# An antibody Fv against the helices of Rpo4

A leucine near the C-terminus marks this site on DNA-directed RNA polymerase subunit Rpo4 from Candidatus Altarchaeales. Both chains of the starting antibody Fv gather around it, and the light chain also meets a neighboring charged helix. All structures and binding effects described here are computed predictions, and none has been measured.

Target: MKITEKNLTTLSHVREILLEREKLAIDGEPMTDDQKKLLNYANKFSKLSVRDTKELQKKLKEVNGYLSDAQIVKITDMLPKNIDEVRAIFSKDEKFNYNTDELKQILDCVALYM

Starting Fv: VH: QVQLQESGPGLVKPSETLSLTCTVSGFSIDGYAWHWVRQAPGKGLEWLGVIFSQGTAYYNTPFTSRLTISVDTSKNQFSLKLSSVTAADTAVYYCARTEGGAIKHWGQGTLVTVSS VL: EIVLTQSPDFQSVTPKEKVTITCRASQSVSTFLHWYQQKPDQSPKLLIKHASTLMSGIPSRFSGSGSGTDFTLTINSLEAEDAATYYCQQSPSYPFTFGQGTKLEIK

A model of the two together, with the target as the first chain:
């Protein structure tokens, strides 16, 4: 199974691809560590309440004031677990320009709400 | 169901290193925040630090020179090492996990006594 | 570092009375203030997160309010099993800090 360059834009799409990939792993091609992590992550997105999502969004804005509202919504929709997942989610967003330490702060904030 | 269990020596000599491990069961350690909190006998709760599965750690200010928190995702464990202990480090040590922005899941705690 | 100061340190209370515990932060923590109950020889138990959100399984006689620097935990109609020590805690500003605790006893 291949992930095309533009199909990492929605959580439901990512989940669908990874679930098919998991089924195929029985017959040959194992999922990568990153793919396994992203599937586990996608399966958990529905576990944040509306209140927890609002509090996470508030905290993300306090941690990094340069995050746009659209970027915050996408982070809270996708709930990335690692640098590779964040970079994949925002691979086509030229305004998502944060260094590794800034990305770690964002991810640590997400992890507190998971 | 998240289950956290502290393990390690209950008695440590002054000037030595206190070493504890928290074993997480029924739940993957990856993608969450893992805490150590302690409580000296008859005293309040004291946050020691947090580690994330990516290896980022934050420590309470008095402990920055003596405390190391580490994670081993392959063993589903995280650990605490506190060097140069004194009697003031005698406490119940809790491991814990954040959920929804607050520390929700706690181990049962383990008493560590620092005595000669 | 954000210092949390609870009041009172200790209170002896008759059952069915209303109890109010306060927590004051040395600087604003917005709504990021949480309340814990700890009974003797037990781990802390999260009661309320983010100032006012009651955790599942916690009796409705517990409530929380406040934002910024001043926060209140209220127990309406105290019950015998509410005898415990109560802590406020702020996160996610590092280092995470706890208040010194408020011990409630039942008369």
């Amino acid at each position: 199974m291949k992930i095309t360059e533009k199909n990492l834009t929605t959580l439901s799409h990512v989940r669908e691809i990874l679930l098919e990939r998991e089924k195929l792993a029985i017959d040959g091609e194992p999922m990568t560590d990153d793919q396994k992590k992203l599937l586990n992550y996608a399966n958990k997105f529905s576990k944040l309440s509306v209140r927890d999502t609002k509090e996470l969004q508030k905290k993300l804005k306090e941690v990094n004031g340069y995050l746009s509202d659209a970027q915050i919504v996408k982070i809270t929709d996708m709930l990335p677990k690692n640098i590779d997942e964040v970079r994949a989610i925002f691979s086509k967003d030229e305004k998502f320009n944060y260094n590794t330490d800034e990305l770690k702060q964002i991810l640590d904030c997400v992890a507190l709400y998971m | 169901q998240v289950q956290l269990q502290e393990s390690g020596p209950g008695l440590v000599k002054p000037s030595e290193t206190l070493s504890l491990t928290c074993t997480v069961s029924g739940f993957s350690i990856d993608g969450y925040a893992w805490h150590w909190v302690r409580q000296a006998p008859g005293k309040g709760l004291e946050w020691l630090g947090v580690i994330f599965s990516q290896g980022t750690a934050y420590y309470n200010t008095p402990f920055t020179s003596r405390l190391t928190i580490s994670v081993d995702t392959s063993k589903n464990q995280f650990s605490l090492k506190l060097s140069s202990v004194t009697a003031a480090d005698t406490a119940v040590y809790y491991c814990a996990r954040t959920e929804g922005g607050a520390i929700k899941h706690w181990g049962q705690g383990t008493l560590v006594t620092v005595s000669s | 570092e954000i210092v949390l100061t609870q009041s009172p340190d200790f209170q002896s209370v008759t059952p069915k009375e209303k109890v109010t515990i306060t927590c004051r932060a040395s600087q604003s923590v917005s709504t990021f203030l949480h309340w814990y109950q700890q009974k003797p020889d037990q781990s802390p138990k999260l009661l309320i997160k983010h100032a006012s959100t009651l955790m599942s399984g916690i009796p409705s006689r517990f409530s929380g309010s406040g934002s910024g620097t001043d926060f209140t935990l209220t127990i309406n109609s105290l019950e015998a099993e509410d005898a415990a020590t109560y802590y406020c805690q702020q996160s996610p500003s590092y280092p995470f800090t706890f208040g010194q605790g408020t011990k409630l006893e039942i008369k």

Binder residues are marked VH or VL, and unmarked residues belong to the target. Numbering runs sequentially along each chain rather than following an antibody scheme. Each design is compared with the parent, the best design up to that point.

## CDR-L1 and CDR-H1

VL Thr31 hydrogen-bonds to Glu55 and Lys58. What does VL T31E do?

Result: The predicted effect is neutral, and the parent stays. VL Glu31 trades those bonds for a salt bridge with Arg51 but sits near the like-charged Glu55. The gains and losses may cancel.

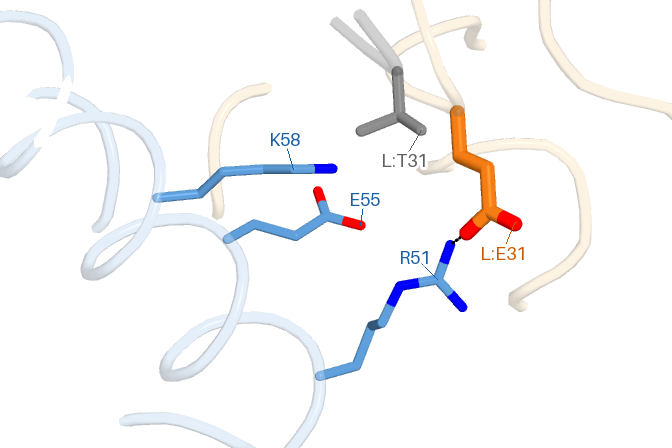
VL T31E is shown with Arg51, Glu55 and Lys58, with the old side chain gray, the new one orange and target residues blue. Each close-up shows one of several predicted models, with close polar atoms joined by dashes; some don't hold up in repeat predictions, and the text doesn't count them.

VH Tyr32 rests against the terminal Met114. How does VH Y32D fare?

Result: The edit is predicted to destabilize the complex greatly and is dropped. No reliable pose emerges, but a short, charged aspartate is probably a poor substitute for a ring lying against methionine.

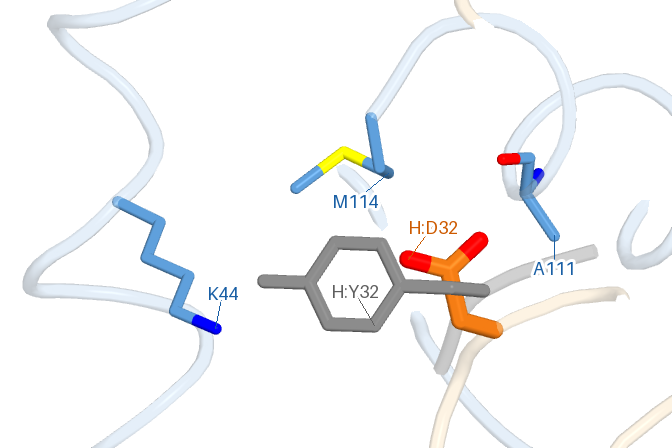
VH Y32D is laid onto the parent's pose beside Lys44, Ala111 and Met114.

## CDR-H2 and the C-terminal helix

VH Gln54 lies against Asn82. What follows from VH Q54T?

Result: The predicted effect is positive, and this design becomes the parent. VH Thr54 nestles against Lys104, Leu107 and Asp108 and hydrogen-bonds to Asp108, which loses its bond to VH Tyr58. VH Thr98 also gains a bond to the Leu112 backbone. Threonine likely suits this helix because it offers both a hydroxyl and a methyl group in little space.

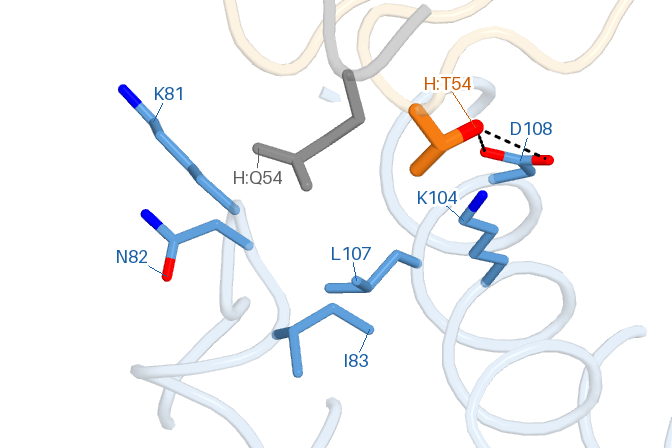
VH Q54T appears with Asn82, Lys104, Leu107 and Asp108.

The ring of VH Phe52 covers Asp108, Ala111 and Leu112. What is the effect of VH F52N?

Result: The predicted effect is strongly negative, so phenylalanine stays. The design cannot be placed with confidence. A small polar amide presumably cannot replace the ring's broad hydrophobic face.

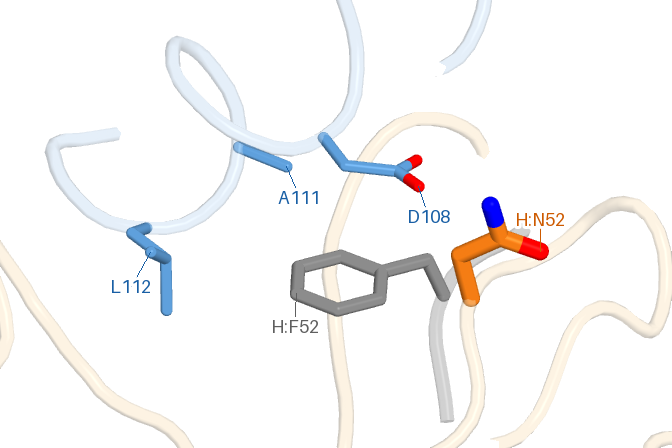
VH F52N is overlaid on the parent's pose with Asp108, Ala111 and Leu112.

VH Thr54 touches Lys104 and Leu107 and bonds to Asp108. How does VH T54M compare?

Result: Methionine is predicted to destabilize the complex severely, and threonine is retained. The binding geometry is uncertain, but the longer side chain lacks a hydroxyl for Asp108 and may crowd the helix.

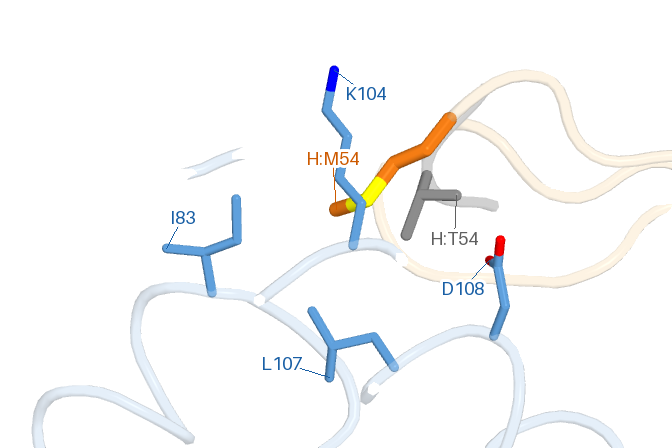
VH T54M is drawn with Ile83, Lys104, Leu107 and Asp108.

## CDR-L1 and CDR-H3

In the parent, VL Phe32 leans on Lys58. What happens with VL F32L?

Result: The predicted effect is negative, and the edit is set aside. VL Leu32 contacts Glu55 instead, while VL Thr31 loses its hydrogen bonds to Glu55 and Lys58. The ring may both cover the lysine's aliphatic stem and hold the loop in position.

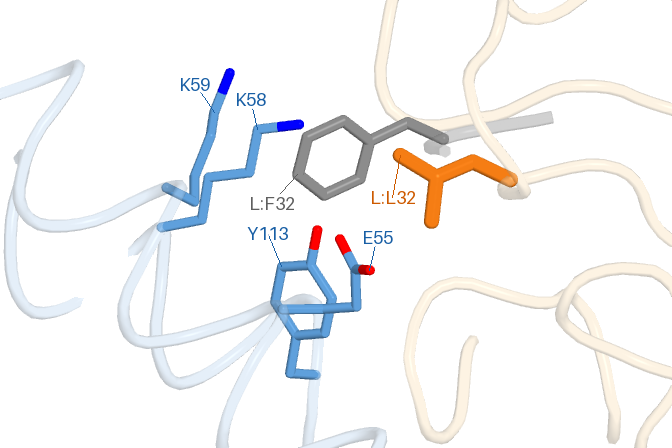
VL F32L is shown among Glu55, Lys58, Lys59 and Tyr113.

VH Gly100 and Tyr113 share a backbone-to-backbone hydrogen bond. What does VH G100L change?

Result: It is predicted to destabilize the complex greatly, so glycine stays. VH Leu100 reaches Asp52 and Tyr113, but VH Ala33 loses contact with Leu112, and VH Arg97 and VH Thr98 lose their bonds to the backbone of Met114 and Leu112, respectively. The added bulk probably pushes the target's tail out of place.

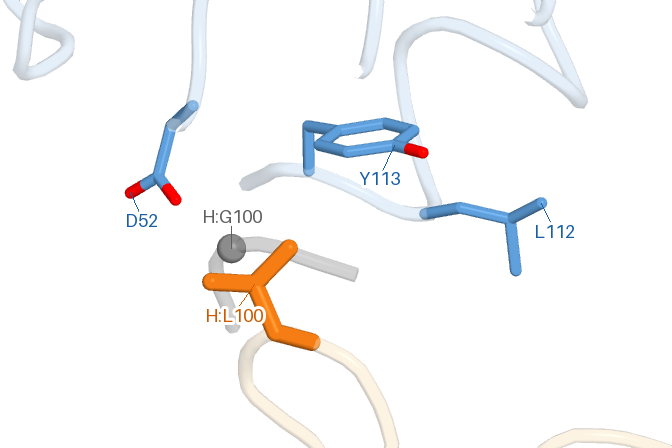
VH G100L appears beside Asp52, Leu112 and Tyr113.

## The patch around Ala111 and Leu112

VH Phe52 spans Asp108, Ala111 and Leu112. How does the aliphatic replacement VH F52L fare?

Result: The predicted effect is strongly negative, and the parent is unchanged. No dependable pose is available to inspect. Hydrophobicity alone seems insufficient, perhaps because branched leucine lacks the ring's reach and flatness.

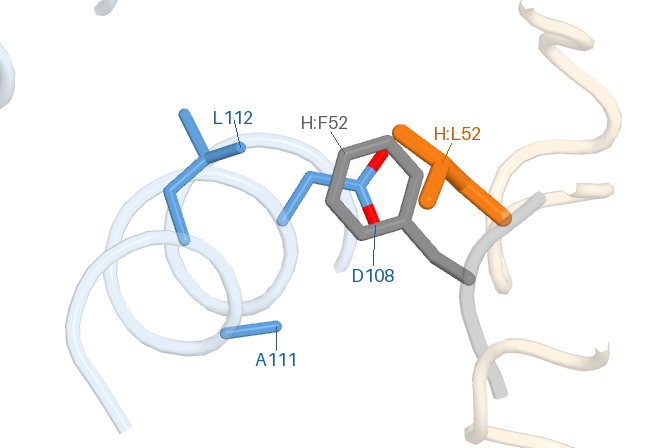
VH F52L is drawn with Asp108, Ala111 and Leu112.

What does VH F52M do in place of that ring's contacts with Asp108, Ala111 and Leu112?

Result: It is predicted to destabilize the complex, though less than leucine, and is not kept. VH Met52 still touches Asp108 and Leu112 but misses Ala111, and Asp108 swaps a hydrogen bond from VH Thr56 for one from VH Tyr58. A long, flexible side chain may imitate part of the ring's surface.

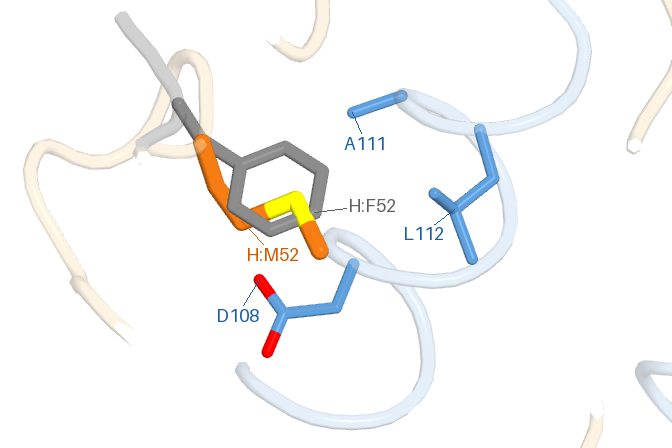
VH F52M is shown with Asp108, Ala111 and Leu112, with the parent laid onto the new pose.

VH Phe52 meets acidic Asp108 as well as nonpolar Ala111 and Leu112. What comes of VH F52K?

Result: The predicted effect is strongly negative, and phenylalanine remains. The design has no trustworthy pose. Any attraction to Asp108 is probably outweighed by losing the ring and placing a charge on a hydrophobic patch.

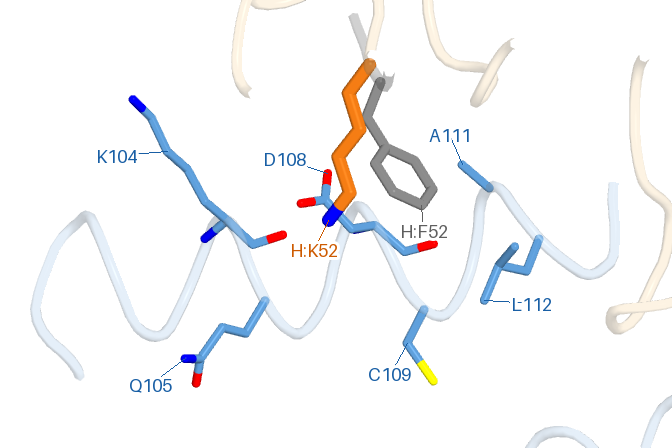
VH F52K is superimposed on the parent's pose near Asp108, Ala111 and Leu112.

## The VL loops and the charged helix

VL Pro92 hydrogen-bonds to Lys59 through its backbone. What is the effect of VL P92K?

Result: The edit is predicted to stabilize the complex and joins VH Q54T in the new parent. VL Lys92 keeps the backbone bond, lies against Glu62 and forms a salt bridge with it. This added charge pair likely outweighs the lost bond between VH Thr98 and the Leu112 backbone.

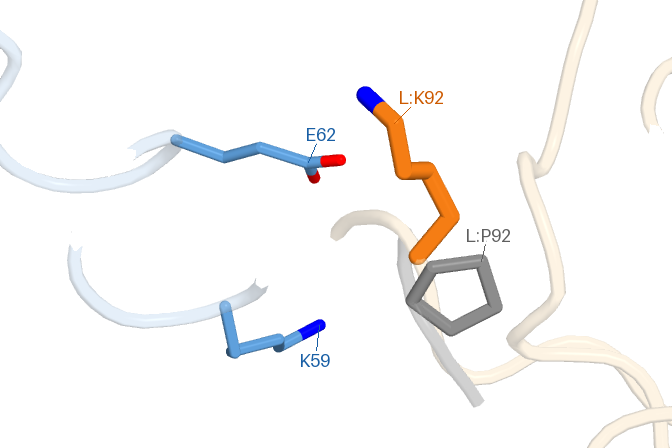
VL P92K appears with Lys59 and Glu62.

VL Thr53 hydrogen-bonds to Arg51. How does the similarly shaped valine of VL T53V compare?

Result: Predicted stability is about the same, so the parent stays. VL Val53 rests against Arg51 without the hydrogen bond, suggesting that packing can stand in for the hydroxyl here.

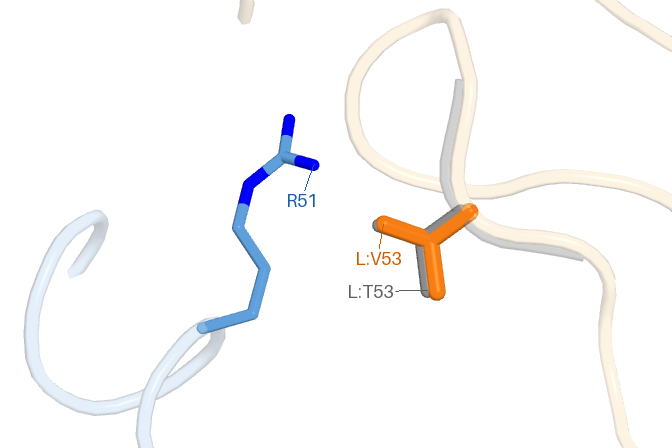
VL T53V is shown next to Arg51.

VL Leu33 makes no consistent contact with the target. What does VL L33F do?

Result: The predicted effect is neutral, and the edit is not carried forward. VL Phe33 likewise has no lasting target contact. VL His50 loses its hydrogen bond to Tyr113, and the contacts do not explain why this costs so little.

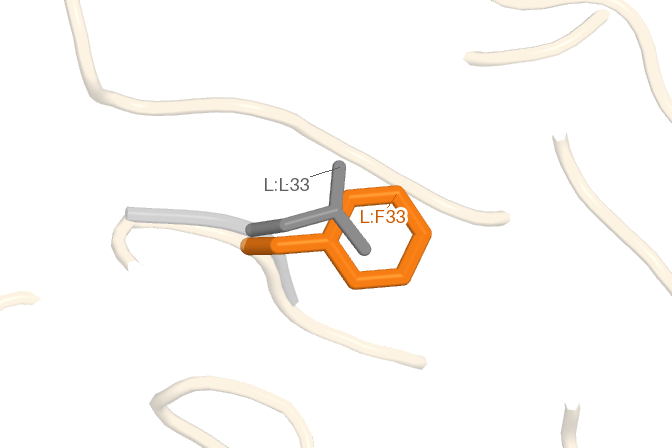
VL L33F is shown with no target residue near enough to draw.

VL His50 touches Glu55 and Tyr113, hydrogen-bonds to Tyr113, and bonds to Arg51 through its backbone. What follows from VL H50Y?

Result: Tyrosine is predicted to destabilize the complex, and histidine is kept. VL Tyr50 adds packing against Arg51 and Asp52 and hydrogen-bonds to Asp52 instead of Tyr113, while VL Ser52 loses its bond to Arg51. Despite its wider contact, the larger ring may disturb this polar network.

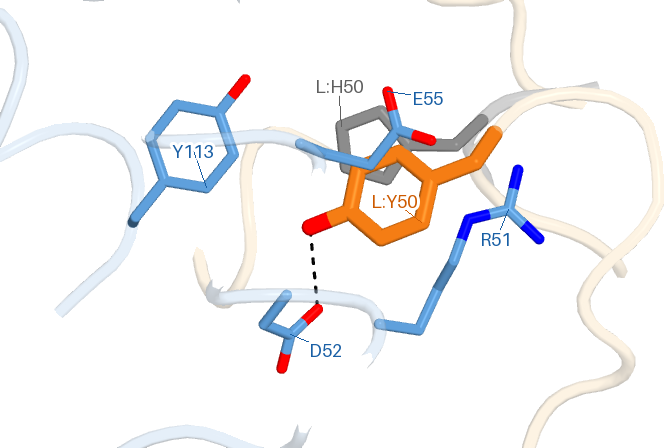
VL H50Y is drawn among Arg51, Asp52, Glu55 and Tyr113.

VL Ser93 only grazes Lys59. How does VL S93T fare?

Result: Essentially no change in stability is predicted, and the parent stands. VL Thr93 also just brushes Lys59, so its extra methyl group probably finds little to engage.

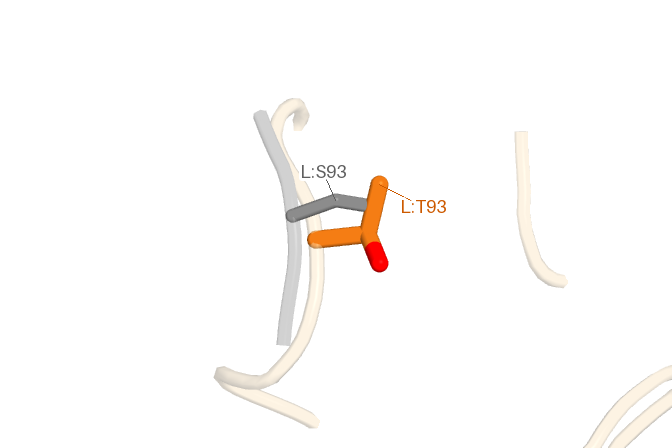
VL S93T appears without any target residue close enough to include.

## CDR-H3 and the target's tail

VH Gly100 pairs its backbone with that of Tyr113. What happens with VH G100Y?

Result: The predicted effect is strongly negative, and glycine is retained. No convincing pose is found. As with leucine at this position, the side chain probably obstructs the close approach of the two backbones.

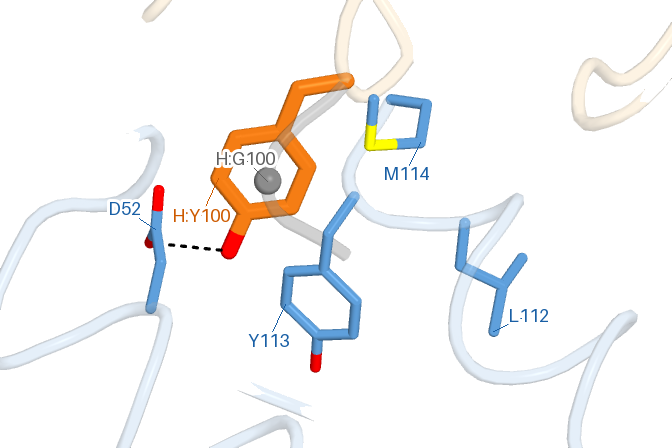
VH G100Y is shown with Asp52, Leu112, Tyr113 and Met114.

## The whole interface

The best design is VH Q54T + VL P92K. Together these edits are predicted to stabilize the complex greatly relative to the start, and the interface is modelled with confidence.

Final Fv: VH: QVQLQESGPGLVKPSETLSLTCTVSGFSIDGYAWHWVRQAPGKGLEWLGVIFSTGTAYYNTPFTSRLTISVDTSKNQFSLKLSSVTAADTAVYYCARTEGGAIKHWGQGTLVTVSS VL: EIVLTQSPDFQSVTPKEKVTITCRASQSVSTFLHWYQQKPDQSPKLLIKHASTLMSGIPSRFSGSGSGTDFTLTINSLEAEDAATYYCQQSKSYPFTFGQGTKLEIK

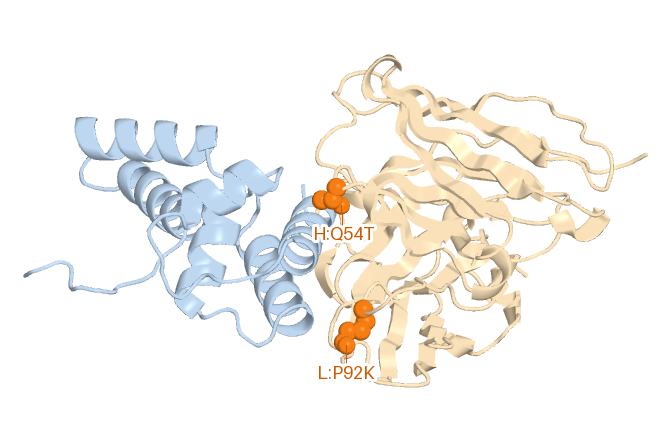
The final complex shows the target in pale blue and the binder in pale orange, with the side chains of VH Q54T + VL P92K as orange spheres.

The predictions favor a close hydrophobic fit around Leu112, formed by VH Ala33, VH Phe52, VH Thr98 and VL Phe96. They prefer phenylalanine at VH 52 to every replacement tried, and tyrosine to aspartate at VH 32 beside Met114. Glycine suits VH 100, where it and VH Gly101 bond to the target's backbone. At VH 54, they favor a compact threonine that offers Asp108 a hydroxyl.

Along the charged helix, the predictions favor lysine at VL 92 to pair with Glu62, phenylalanine at VL 32 against Lys58, and histidine over tyrosine at VL 50. VL positions 31, 33, 53 and 93 tolerate the edits tried without benefiting from them. The changes to avoid, by these predictions, are removing the aromatic rings that face the target, putting polar or charged side chains on its hydrophobic patch, replacing VH Thr54 with a long side chain, and adding bulk where CDR-H3 meets the tail.